# Substitutions at the interface between a nanobody and a DUF1904 domain-containing protein from Shewanella

The target was a DUF1904 domain-containing protein from Shewanella, and the binder was a nanobody; each chain is numbered sequentially from its first residue.

Target sequence: MPHIRVSGIPEAAVATLSIDLLKALADICQAKPESFILDWINSNSYRDGDQIKDIAQVEVLWFPKDPETHHRAQTVIREALLKVYPGLKHVIVMFRELEPSTYYKDGQHY

Starting nanobody: EVQLVESGGGLVQAGGSLRLSCAASGSTSSILASRWYRQAPGKQRELVASIINNGLTFYVDSVKGRFTISRDNAENTLYLQMNSLKPEDTAVYYCWDFRLSSYLSDYWGQGTQVTVSS

Modelled complex:
């Protein structure tokens, strides 16, 4: 079950992304949209004592995917983010691989 | 298949006001973001204001406090209220829609001229 965590943009922007972003990602992965969870992460980022307000960070936690799937997913995420929230100078997308035998849903692992 | 039609442009004296409208037709898919852009003669097209479907707005510094973007979802119409107009606001104003159908679909209007005389 993919988990997508977004920080560095307002909650309202993440809520707007949730309308169609998960459907697009599910199509890329040949999965069902209801297998995806999108979280807004309330956080503050700093550099040299100043708040960073123009960098979005996206963490995607999912089971292993091929490099083409990573590239297509980050493209859709990044472009949708920039179109929903135009104040960004950078969008960072990170993929973290989940091990199926250590991922539990309702007491059972994959 | 989405058509955007701007209206409300024209000639106005400095300090005056105009209200631009952008009517959308041809699709029932959700609009995620809408924007106004402008292009002055000899310049690149620039973002003016943006609004997302739940009301969050963004403005470039040069128009903050003078321009207000809004959307009427029932009428499928985007607005730009322009107050305290300056000659440097003279441009062709374009509306823009973003929809996440078929991956990153965006649509442009034809533009409406705004001319602010000094």
């Amino acid at each position: 079950m993919p988990h997508i965590r977004v920080s560095g943009i307002p909650e309202a922007a993440v809520a707007t992304l949730s309308i169609d972003l998960l459907k697009a990602l599910a199509d890329i992965c040949q999965a069902k949209p209801e297998s995806f969870i999108l979280d807004w992460i309330n956080s503050n980022s700093y550099r040299d004592g100043d708040q960073i307000k123009d960098i979005a960070q996206v963490e995607v936690l999912w089971f292993p995917k091929d490099p083409e799937t990573h590239h297509r997913a980050q493209t859709v995420i990044r472009e949708a983010l920039l179109k929903v929230y135009p104040g960004l100078k950078h969008v960072i997308v990170m993929f973290r691989e989940l091990e199926p035998s250590t991922y539990y849903k309702d007491g059972q692992h994959y | 298949e989405v058509q955007l039609v701007e209206s409300g442009g024209g000639l106005v004296q400095a300090g005056g006001s105009l209200r631009l409208s952008c009517a959308a037709s041809g699709s029932t898919s959700s609009i995620l973001a809408s924007r106004w852009y402008r292009q002055a003669p000899g310049k690149q097209r620039e973002l003016v204001a943006s609004i997302i479907n739940n009301g969050l707005t963004f403005y470039v510094d040069s128009v903050k406090g003078r321009f207000t973007i809004s959307r009427d979802n029932a009428e499928n119409t985007l607005y730009l209220q322009m107050n305290s107009l300056k000659p440097e606001d003279t441009a062709v104003y374009y509306c823009w829609d973003f929809r996440l159908s078929s991956y990153l679909s965006d649509y442009w209007g034809q533009g409406t001229q705004v001319t602010v005389s000094s």

Both the complexes and the binding effects described here were computed, by modelling each interface and scoring the model, and none was measured.

## CDR2, CDR3 and the edge of CDR1

The first mutant combined phenylalanine 58 to tyrosine, in CDR2, with aspartate 106 to glutamate, in CDR3. On this prediction, the pair made binding weaker, and the starting design remained the parent. The binder's Phe58 had packed against the target's Pro86 and Gly87, while its Asp106 formed a salt bridge with the target's Lys83. Neither new side chain could be placed reliably. Glutamate keeps the negative charge but is longer, which may have disturbed the salt bridge; the pair does not show which substitution mattered.

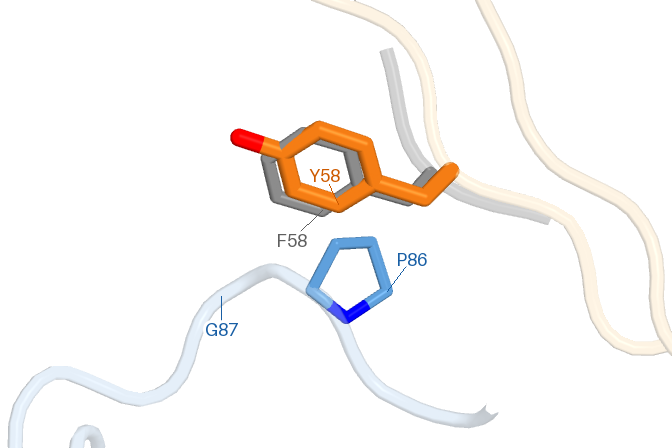
Phenylalanine 58 to tyrosine, with the old side chain in gray, the new one in orange and the target's Pro86 and Gly87 in blue. The close-ups each come from a single predicted structure, whose polar contacts are dashed; a bond that most other predictions lack is treated as absent in the text.

The next mutant carried isoleucine 52 to phenylalanine, in CDR2, and tyrosine 103 to phenylalanine, in CDR3. It was flagged as probably looser than the parent, which was kept. The binder's Ile52 had packed against the target's Ala12, Thr16 and Val84, whereas its Tyr103 had made no lasting contact. The model gave no dependable position for either phenylalanine. A plausible reason is that the bulkier ring at position 52 suited this contact less well than isoleucine.

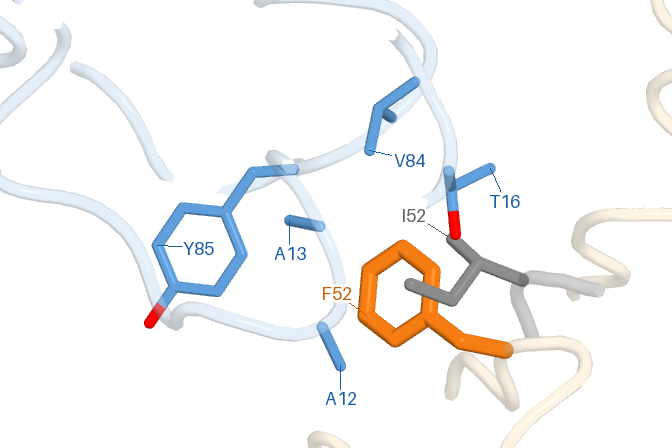
Isoleucine 52 to phenylalanine, shown with the target's Ala12, Ala13, Thr16, Val84 and Tyr85.

Serine 30 to aspartate, in CDR1, was then paired with leucine 104 to tyrosine, in CDR3. After these substitutions, the binder was predicted to hold the target more loosely than the parent did, and the parent stood. The binder's Ser30 had only grazed the target's Ile19 and Asp20, and its Leu104 had packed against the target's Glu79. The new contacts were too uncertain to read. The added negative charge near the target's Asp20 may have been unfavorable, though tyrosine 104 could equally have contributed.

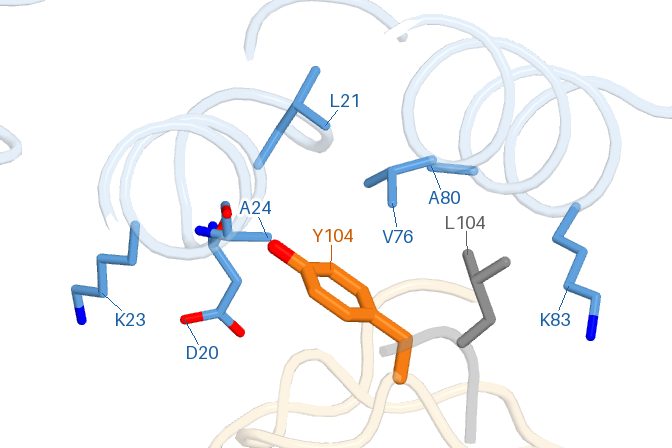
Leucine 104 to tyrosine, laid onto the earlier design's pose, near the target's Asp20, Leu21, Lys23, Ala24, Val76, Ala80 and Lys83.

Alanine 33 to threonine, in CDR1, accompanied tyrosine 103 to glutamate, in CDR3. On this prediction, the two made binding weaker, so the parent did not change. The binder's Ala33 had lain at the margin of contact with the target's Lys83 and Val84, and its Tyr103 had again lacked a stable partner. No trustworthy arrangement emerged for either replacement. With so little contact beforehand, the interface offers no clear explanation.

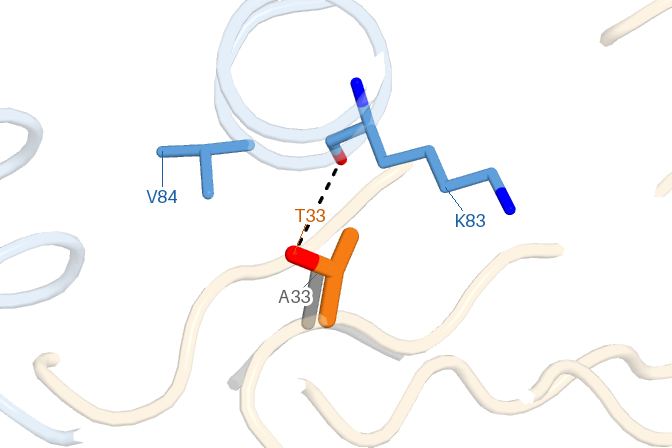
Alanine 33 to threonine, beside the target's Lys83 and Val84.

Phenylalanine 58 to tyrosine returned, this time with leucine 104 to isoleucine in CDR3. This mutant was flagged as probably much tighter than the parent, and it became the new parent. The binder's Tyr58 kept the packing of phenylalanine against the target's Pro86 and Gly87. Its Ile104 packed against the target's Ala80 and Lys83 as well as Glu79, perhaps because isoleucine's branched, nonpolar side chain suited that surface. Elsewhere, the binder's Asn53 gave up a hydrogen bond to the target's Thr16 but packed on Ile19, and its Leu100 exchanged the target's Ala80 for Ala24. The separate contributions of the two substitutions remain unresolved.

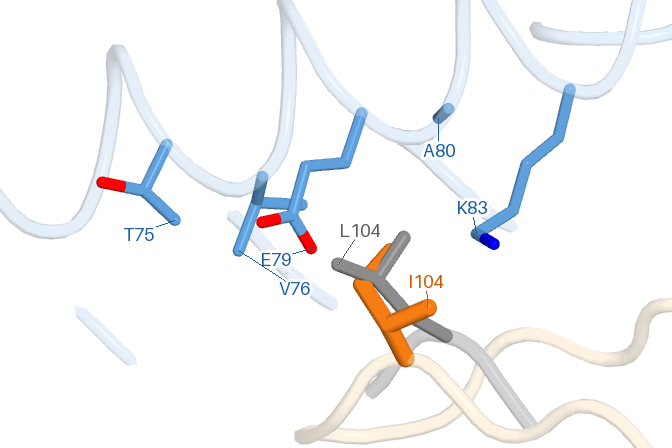
Leucine 104 to isoleucine, with the target's Thr75, Val76, Glu79, Ala80 and Lys83.

## The Lys83 salt bridge and the Ala12 to Thr16 helix

In the new parent's CDR3, serine 102 to asparagine was combined with aspartate 106 to glutamate. After both, the binder was predicted to hold the target far more loosely than the parent did, and the parent was retained. The binder's Ser102 had made only marginal contact with the target's Asp27, while its Asp106 had paired with the target's Lys83. The replacements had no reliable placement. Glutamate's extra length may again have suited the salt bridge poorly, but asparagine 102 was changed too.

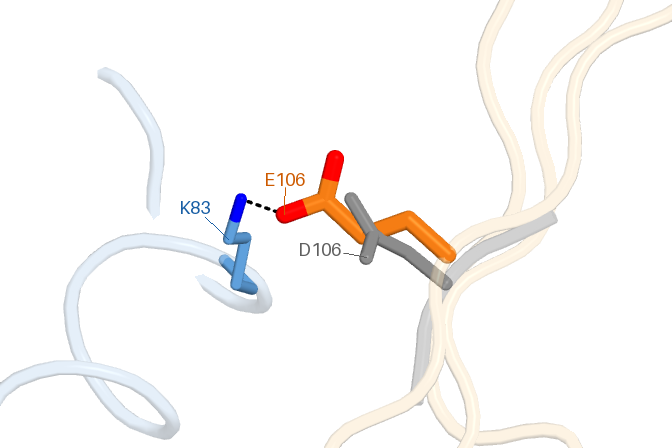
Aspartate 106 to glutamate, opposite the target's Lys83.

Two tyrosines came next: alanine 33 to tyrosine in CDR1 and isoleucine 52 to tyrosine in CDR2. On this prediction, they made binding much weaker, and the parent was unchanged. The binder's Ala33 had sat at the fringe of the target's Lys83 and Val84; its Ile52 had packed against the target's Ala12, Ala13, Thr16 and Val84. Neither tyrosine settled into a credible position. The likeliest inference is crowding, since both substitutions added considerable bulk.

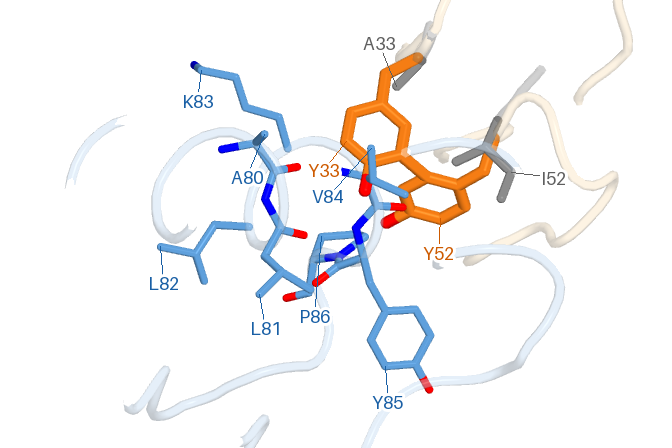
Isoleucine 52 to tyrosine and alanine 33 to tyrosine, laid onto the earlier design's pose, near the target's Ala80 through Pro86.

Within CDR2, isoleucine 52 to methionine was joined by asparagine 54 to serine. The mutant was flagged as probably far looser than the parent, which was kept. Besides the packing of Ile52, the parent had relied on the binder's Asn54, whose side chain hydrogen-bonded to Thr16 and to the backbone of Ala12 on the target. The replacement contacts could not be resolved. Serine is polar but shorter than asparagine, so it may have reached these partners less well; methionine's share is unknown.

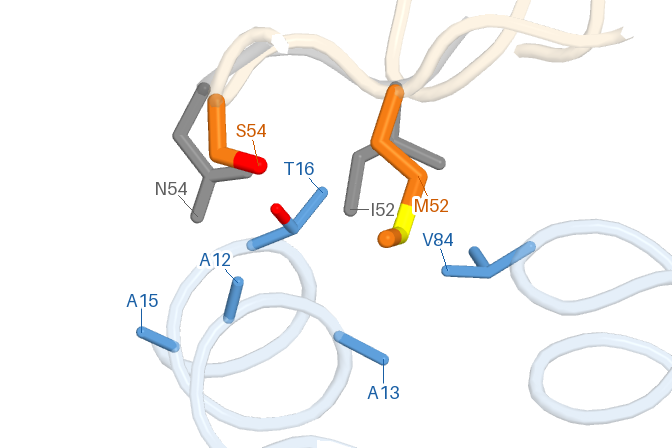
Isoleucine 52 to methionine and asparagine 54 to serine, around the target's Ala12, Ala13, Ala15, Thr16 and Val84.

Asparagine 54 to lysine, in CDR2, was tested with phenylalanine 98 to arginine, in CDR3. After these substitutions, the binder was predicted to hold the target far more loosely than the parent did, and the parent stayed in place. The binder's Asn54 had supplied the hydrogen bonds just described, and its Phe98 had packed against the target's Ala80, Lys83 and Val84. No firm pose was obtained for the new residues. Arginine 98 brought positive charge towards the target's Lys83, a probable source of repulsion.

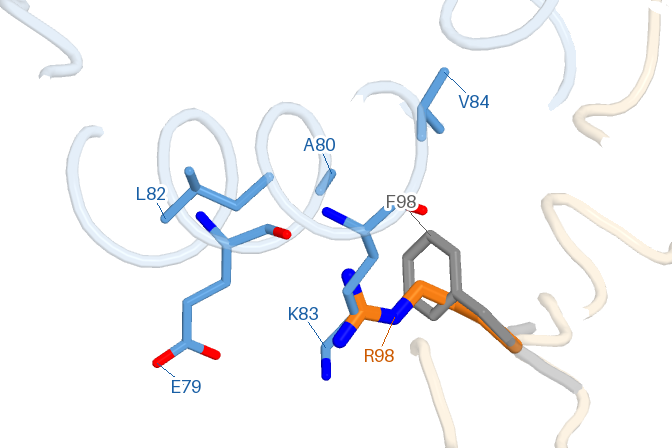
Phenylalanine 98 to arginine, laid onto the earlier design's pose, near the target's Glu79, Ala80, Leu82, Lys83 and Val84.

Leucine 32 to isoleucine, in CDR1, was paired with leucine 56 to phenylalanine, in CDR2. On this prediction, the pair made binding much weaker, leaving the parent as it was. The binder's Leu32 had packed on the target's Ile19, and its Leu56 on the target's Pro10, Ala12 and Tyr85. The modelled side chains were not reliable enough to compare. All four residues are nonpolar, so lost hydrophobicity is an unlikely cause; shape may have mattered, but this remains uncertain.

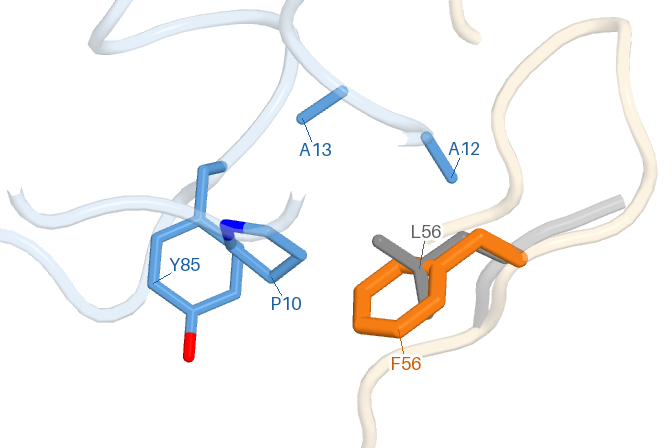
Leucine 56 to phenylalanine, with the target's Pro10, Ala12, Ala13 and Tyr85.

## The CDR3 leucine, the CDR1 arginine and their surroundings

The following mutant had leucine 56 to proline, in CDR2, and leucine 100 to methionine, in CDR3. It was flagged as probably looser than the parent, which was carried on. The binder's Pro56 retained packing only on the target's Ala12, losing Pro10 and Tyr85. Its Met100 still met the target's Asp20 and Leu21 but traded Ala24 for Ala80. The binder's Asn53 also lost its packing on Ile19, and Asn54 lost its hydrogen bonds to Ala12 and Thr16. Proline's smaller, rigid side chain probably covered less of the target, although the pair was not separated.

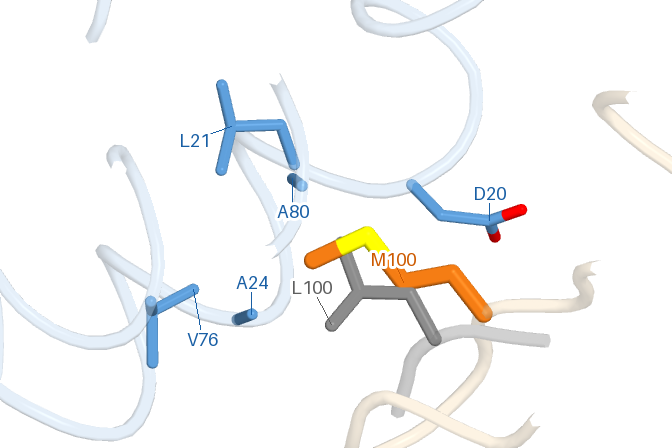
Leucine 100 to methionine, near the target's Asp20, Leu21, Ala24, Val76 and Ala80.

Leucine 32 to tyrosine, in CDR1, was combined with phenylalanine 98 to tyrosine, in CDR3. After both, the binder was predicted to hold the target far more loosely than the parent did, so the parent remained. The binder's Leu32 had packed on the target's Ile19, and its Phe98 on Ala80, Lys83 and Val84. Neither tyrosine had a well-supported placement. Each introduced a polar hydroxyl at a packing position, a possible but unproven reason for the loss.

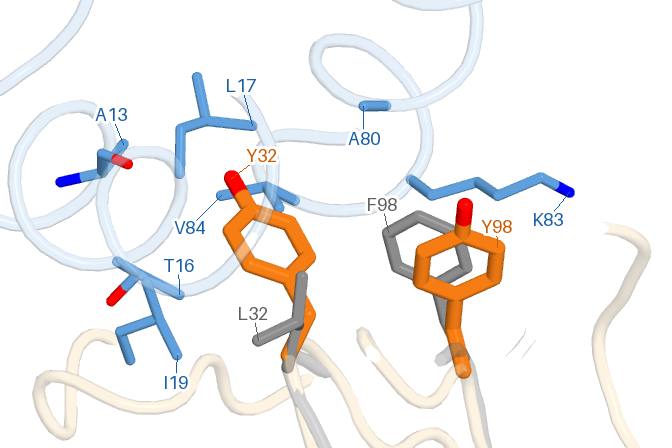
Leucine 32 to tyrosine and phenylalanine 98 to tyrosine, laid onto the earlier design's pose, near the target's Ala13, Thr16, Leu17, Ile19, Ala80, Lys83 and Val84.

Two CDR3 positions were then changed to isoleucine: phenylalanine 98 and leucine 100. On this prediction, the substitutions made binding much weaker, and the parent was not replaced. The binder's Phe98 had covered the target's Ala80, Lys83 and Val84, while its Leu100 had packed against Asp20, Leu21 and Ala24. The new isoleucines could not be positioned securely. Replacing phenylalanine removed an aromatic ring, which may have reduced packing; the effect of isoleucine 100 cannot be separated.

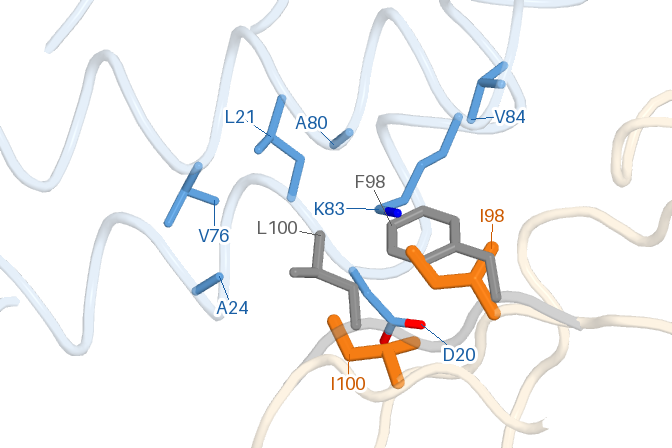
Leucine 100 to isoleucine and phenylalanine 98 to isoleucine, laid onto the earlier design's pose, near the target's Asp20, Leu21, Ala24, Val76, Ala80, Lys83 and Val84.

Arginine 35 to proline, in CDR1, accompanied serine 50 to alanine, in CDR2. The mutant was flagged as probably far looser than the parent, which was retained. The binder's Arg35 had hydrogen-bonded to the backbone of the target's Leu82 and Lys83 and packed on Lys83 and Pro86; Pro35 kept no lasting contact. Ser50 had grazed the target's Pro86, and Ala50 grazed Ala12 instead. The whole pose moved: the binder's Tyr37 gained a hydrogen bond to the backbone of Val84 and packing on Pro86, Leu47 moved from Pro86 to Tyr85, and Ile52 lost Ala13 and Thr16. Proline cannot replace arginine's side-chain hydrogen bonds, a likely part of the loss.

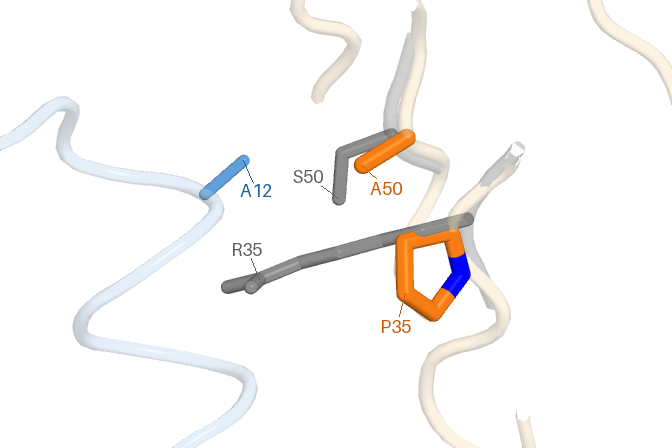
Arginine 35 to proline and serine 50 to alanine, with the old binder laid onto the new pose, near the target's Ala12.

Leucine 100 to arginine and serine 102 to tyrosine, both in CDR3, formed the next mutant. After these substitutions, the binder was predicted to hold the target far more loosely than the parent did, and the parent was kept. The binder's Arg100 left Asp20, Leu21 and Ala24 for the target's Ile19, while position 102 moved from marginal contact with Asp27 to equally slight contact with Lys23. The binder's Asn53 regained a hydrogen bond to Thr16 but lost Ile19, and Phe98 lost Ala80. A charged side chain was probably a poor substitute for leucine's nonpolar packing.

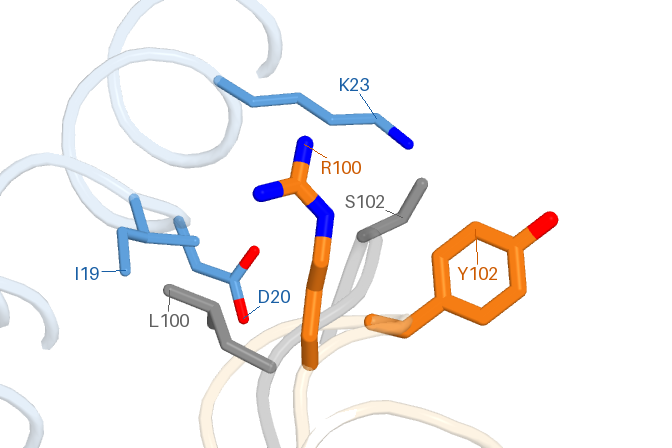
Leucine 100 to arginine and serine 102 to tyrosine, with the old binder laid onto the new pose, near the target's Ile19, Asp20 and Lys23.

## CDR2 and its neighbors

Isoleucine 52 to valine was tested with tyrosine 58 to tryptophan, both in CDR2. On this prediction, the pair made binding much weaker, and the parent was left unaltered. The binder's Ile52 had packed on the target's Ala12, Ala13, Thr16 and Val84, and its Tyr58 on Pro86 and Gly87. The new arrangement was not dependable. Valine is smaller than isoleucine and tryptophan larger than tyrosine, so either a gap or crowding is conceivable.

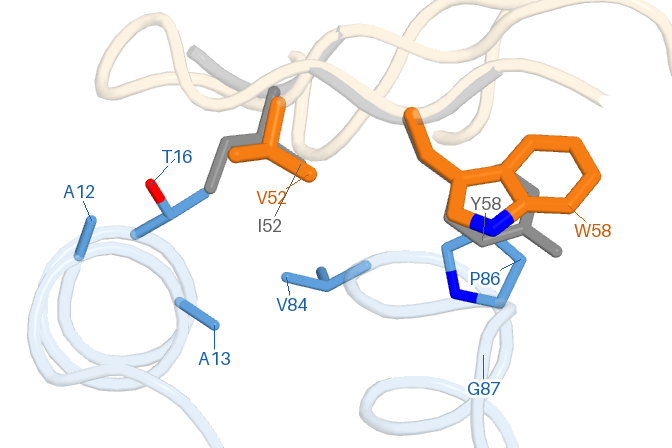
Isoleucine 52 to valine and tyrosine 58 to tryptophan, laid onto the earlier design's pose, near the target's Ala12, Ala13, Thr16, Val84, Pro86 and Gly87.

Leucine 32 to asparagine, in CDR1, was joined by isoleucine 104 to tyrosine, in CDR3. This mutant was flagged as probably far looser than the parent, which continued unchanged. The binder's Leu32 had packed on the target's Ile19, and its Ile104 on Glu79, Ala80 and Lys83. Neither replacement yielded contacts that could be trusted. Asparagine is polar and would be expected to pack less favorably on Ile19, but tyrosine 104 may also have contributed.

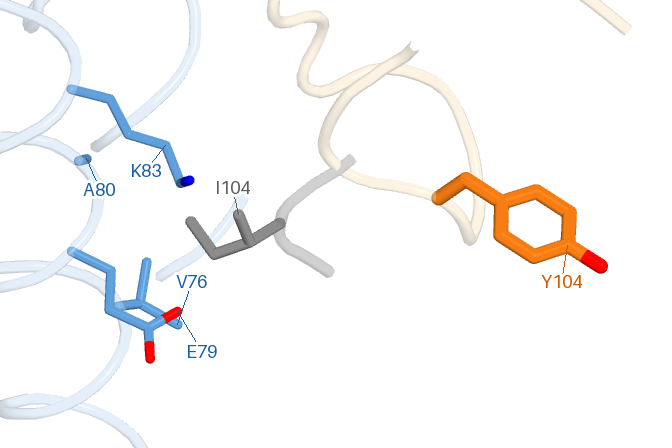
Isoleucine 104 to tyrosine, laid onto the earlier design's pose, near the target's Val76, Glu79, Ala80 and Lys83.

Two threonines followed: serine 30 to threonine in CDR1 and asparagine 54 to threonine in CDR2. After both, the binder was predicted to hold the target more tightly than the parent did, and this mutant became the parent. The binder's Thr30 now packed on the target's Ile19, which Ser30 had only skimmed. Its Thr54 kept the side-chain hydrogen bonds to Thr16 and to the backbone of Ala12, added a hydrogen bond from its own backbone to Thr16, and extended its packing to Ala15 and Thr16. Threonine's combination of a hydroxyl and a methyl group plausibly suited this mixed surface, though the two gains were not isolated.

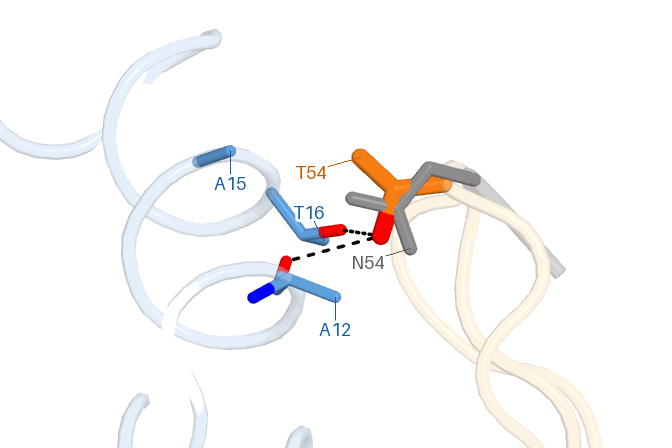
Asparagine 54 to threonine, with the target's Ala12, Ala15 and Thr16.

Arginine 35 to isoleucine, in CDR1, was paired with isoleucine 52 to histidine, in CDR2. On this prediction, the substitutions made binding much weaker, and the parent was preserved. The binder's Arg35 had hydrogen-bonded to the backbone of the target's Leu82 and Lys83, and its Ile52 had packed on Ala12, Ala13, Thr16 and Val84. The model supported no clear position for either new side chain. Isoleucine cannot make arginine's side-chain hydrogen bonds, while histidine is more polar than the isoleucine it replaced; either change may have been costly.

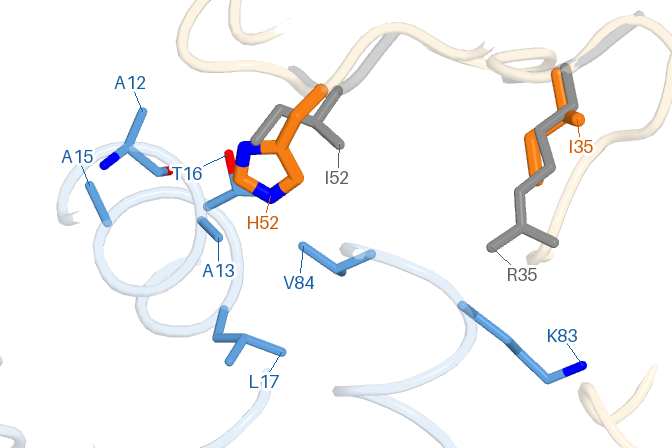
Isoleucine 52 to histidine and arginine 35 to isoleucine, laid onto the earlier design's pose, near the target's Ala12, Ala13, Ala15, Thr16, Leu17, Lys83 and Val84.

The best design overall was therefore the mutant carrying threonine 30, threonine 54, tyrosine 58 and isoleucine 104. It was predicted to bind far more tightly than the starting nanobody, with moderate confidence in its modelled interface.

Final nanobody: EVQLVESGGGLVQAGGSLRLSCAASGSTSTILASRWYRQAPGKQRELVASIINTGLTYYVDSVKGRFTISRDNAENTLYLQMNSLKPEDTAVYYCWDFRLSSYISDYWGQGTQVTVSS

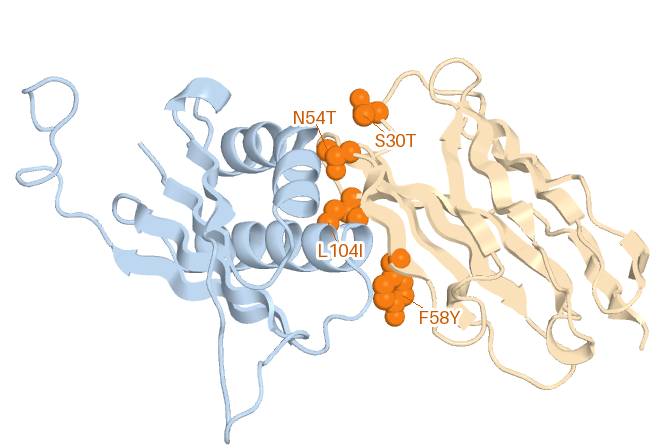
The whole final complex, with the target in pale blue, the binder in pale orange and the side chains that differ from the start as orange spheres.

## What this target wants from a binder

The predictions favor a nonpolar core in the binder with a few well-placed polar contacts. Isoleucine at position 52 faced the target's Ala12, Ala13, Thr16 and Val84, and every mutant that replaced it, with a smaller, larger or more polar residue, was predicted to be weaker. Leucines at 32, 56 and 100 and phenylalanine at 98 are likewise favored, since no mutant altering them improved the prediction. These substitutions were always made in pairs, so the individual costs remain uncertain.

At position 54, threonine is favored for combining hydrogen bonds with packing around the target's Ala12 and Thr16; serine and lysine appeared only in weaker mutants. Threonine at 30 is a reasonable companion, though its own benefit is unproven. Isoleucine at 104 is favored against the target's Glu79 and Lys83, while tyrosine there appeared only in weaker pairs. Tyrosine at 58 is compatible with packing on Pro86, but it occurred in both a weaker and a stronger mutant.

For polar anchoring, the predictions favor keeping arginine 35, which reaches the backbone of the target's Leu82 and Lys83, and aspartate 106, which pairs with Lys83. Glutamate at 106 appeared only in weaker pairs despite its matching charge. The safest reading is to avoid placing charge in the nonpolar contacts, adding bulk at 33 or 52, or giving up the hydrogen bonds of arginine 35.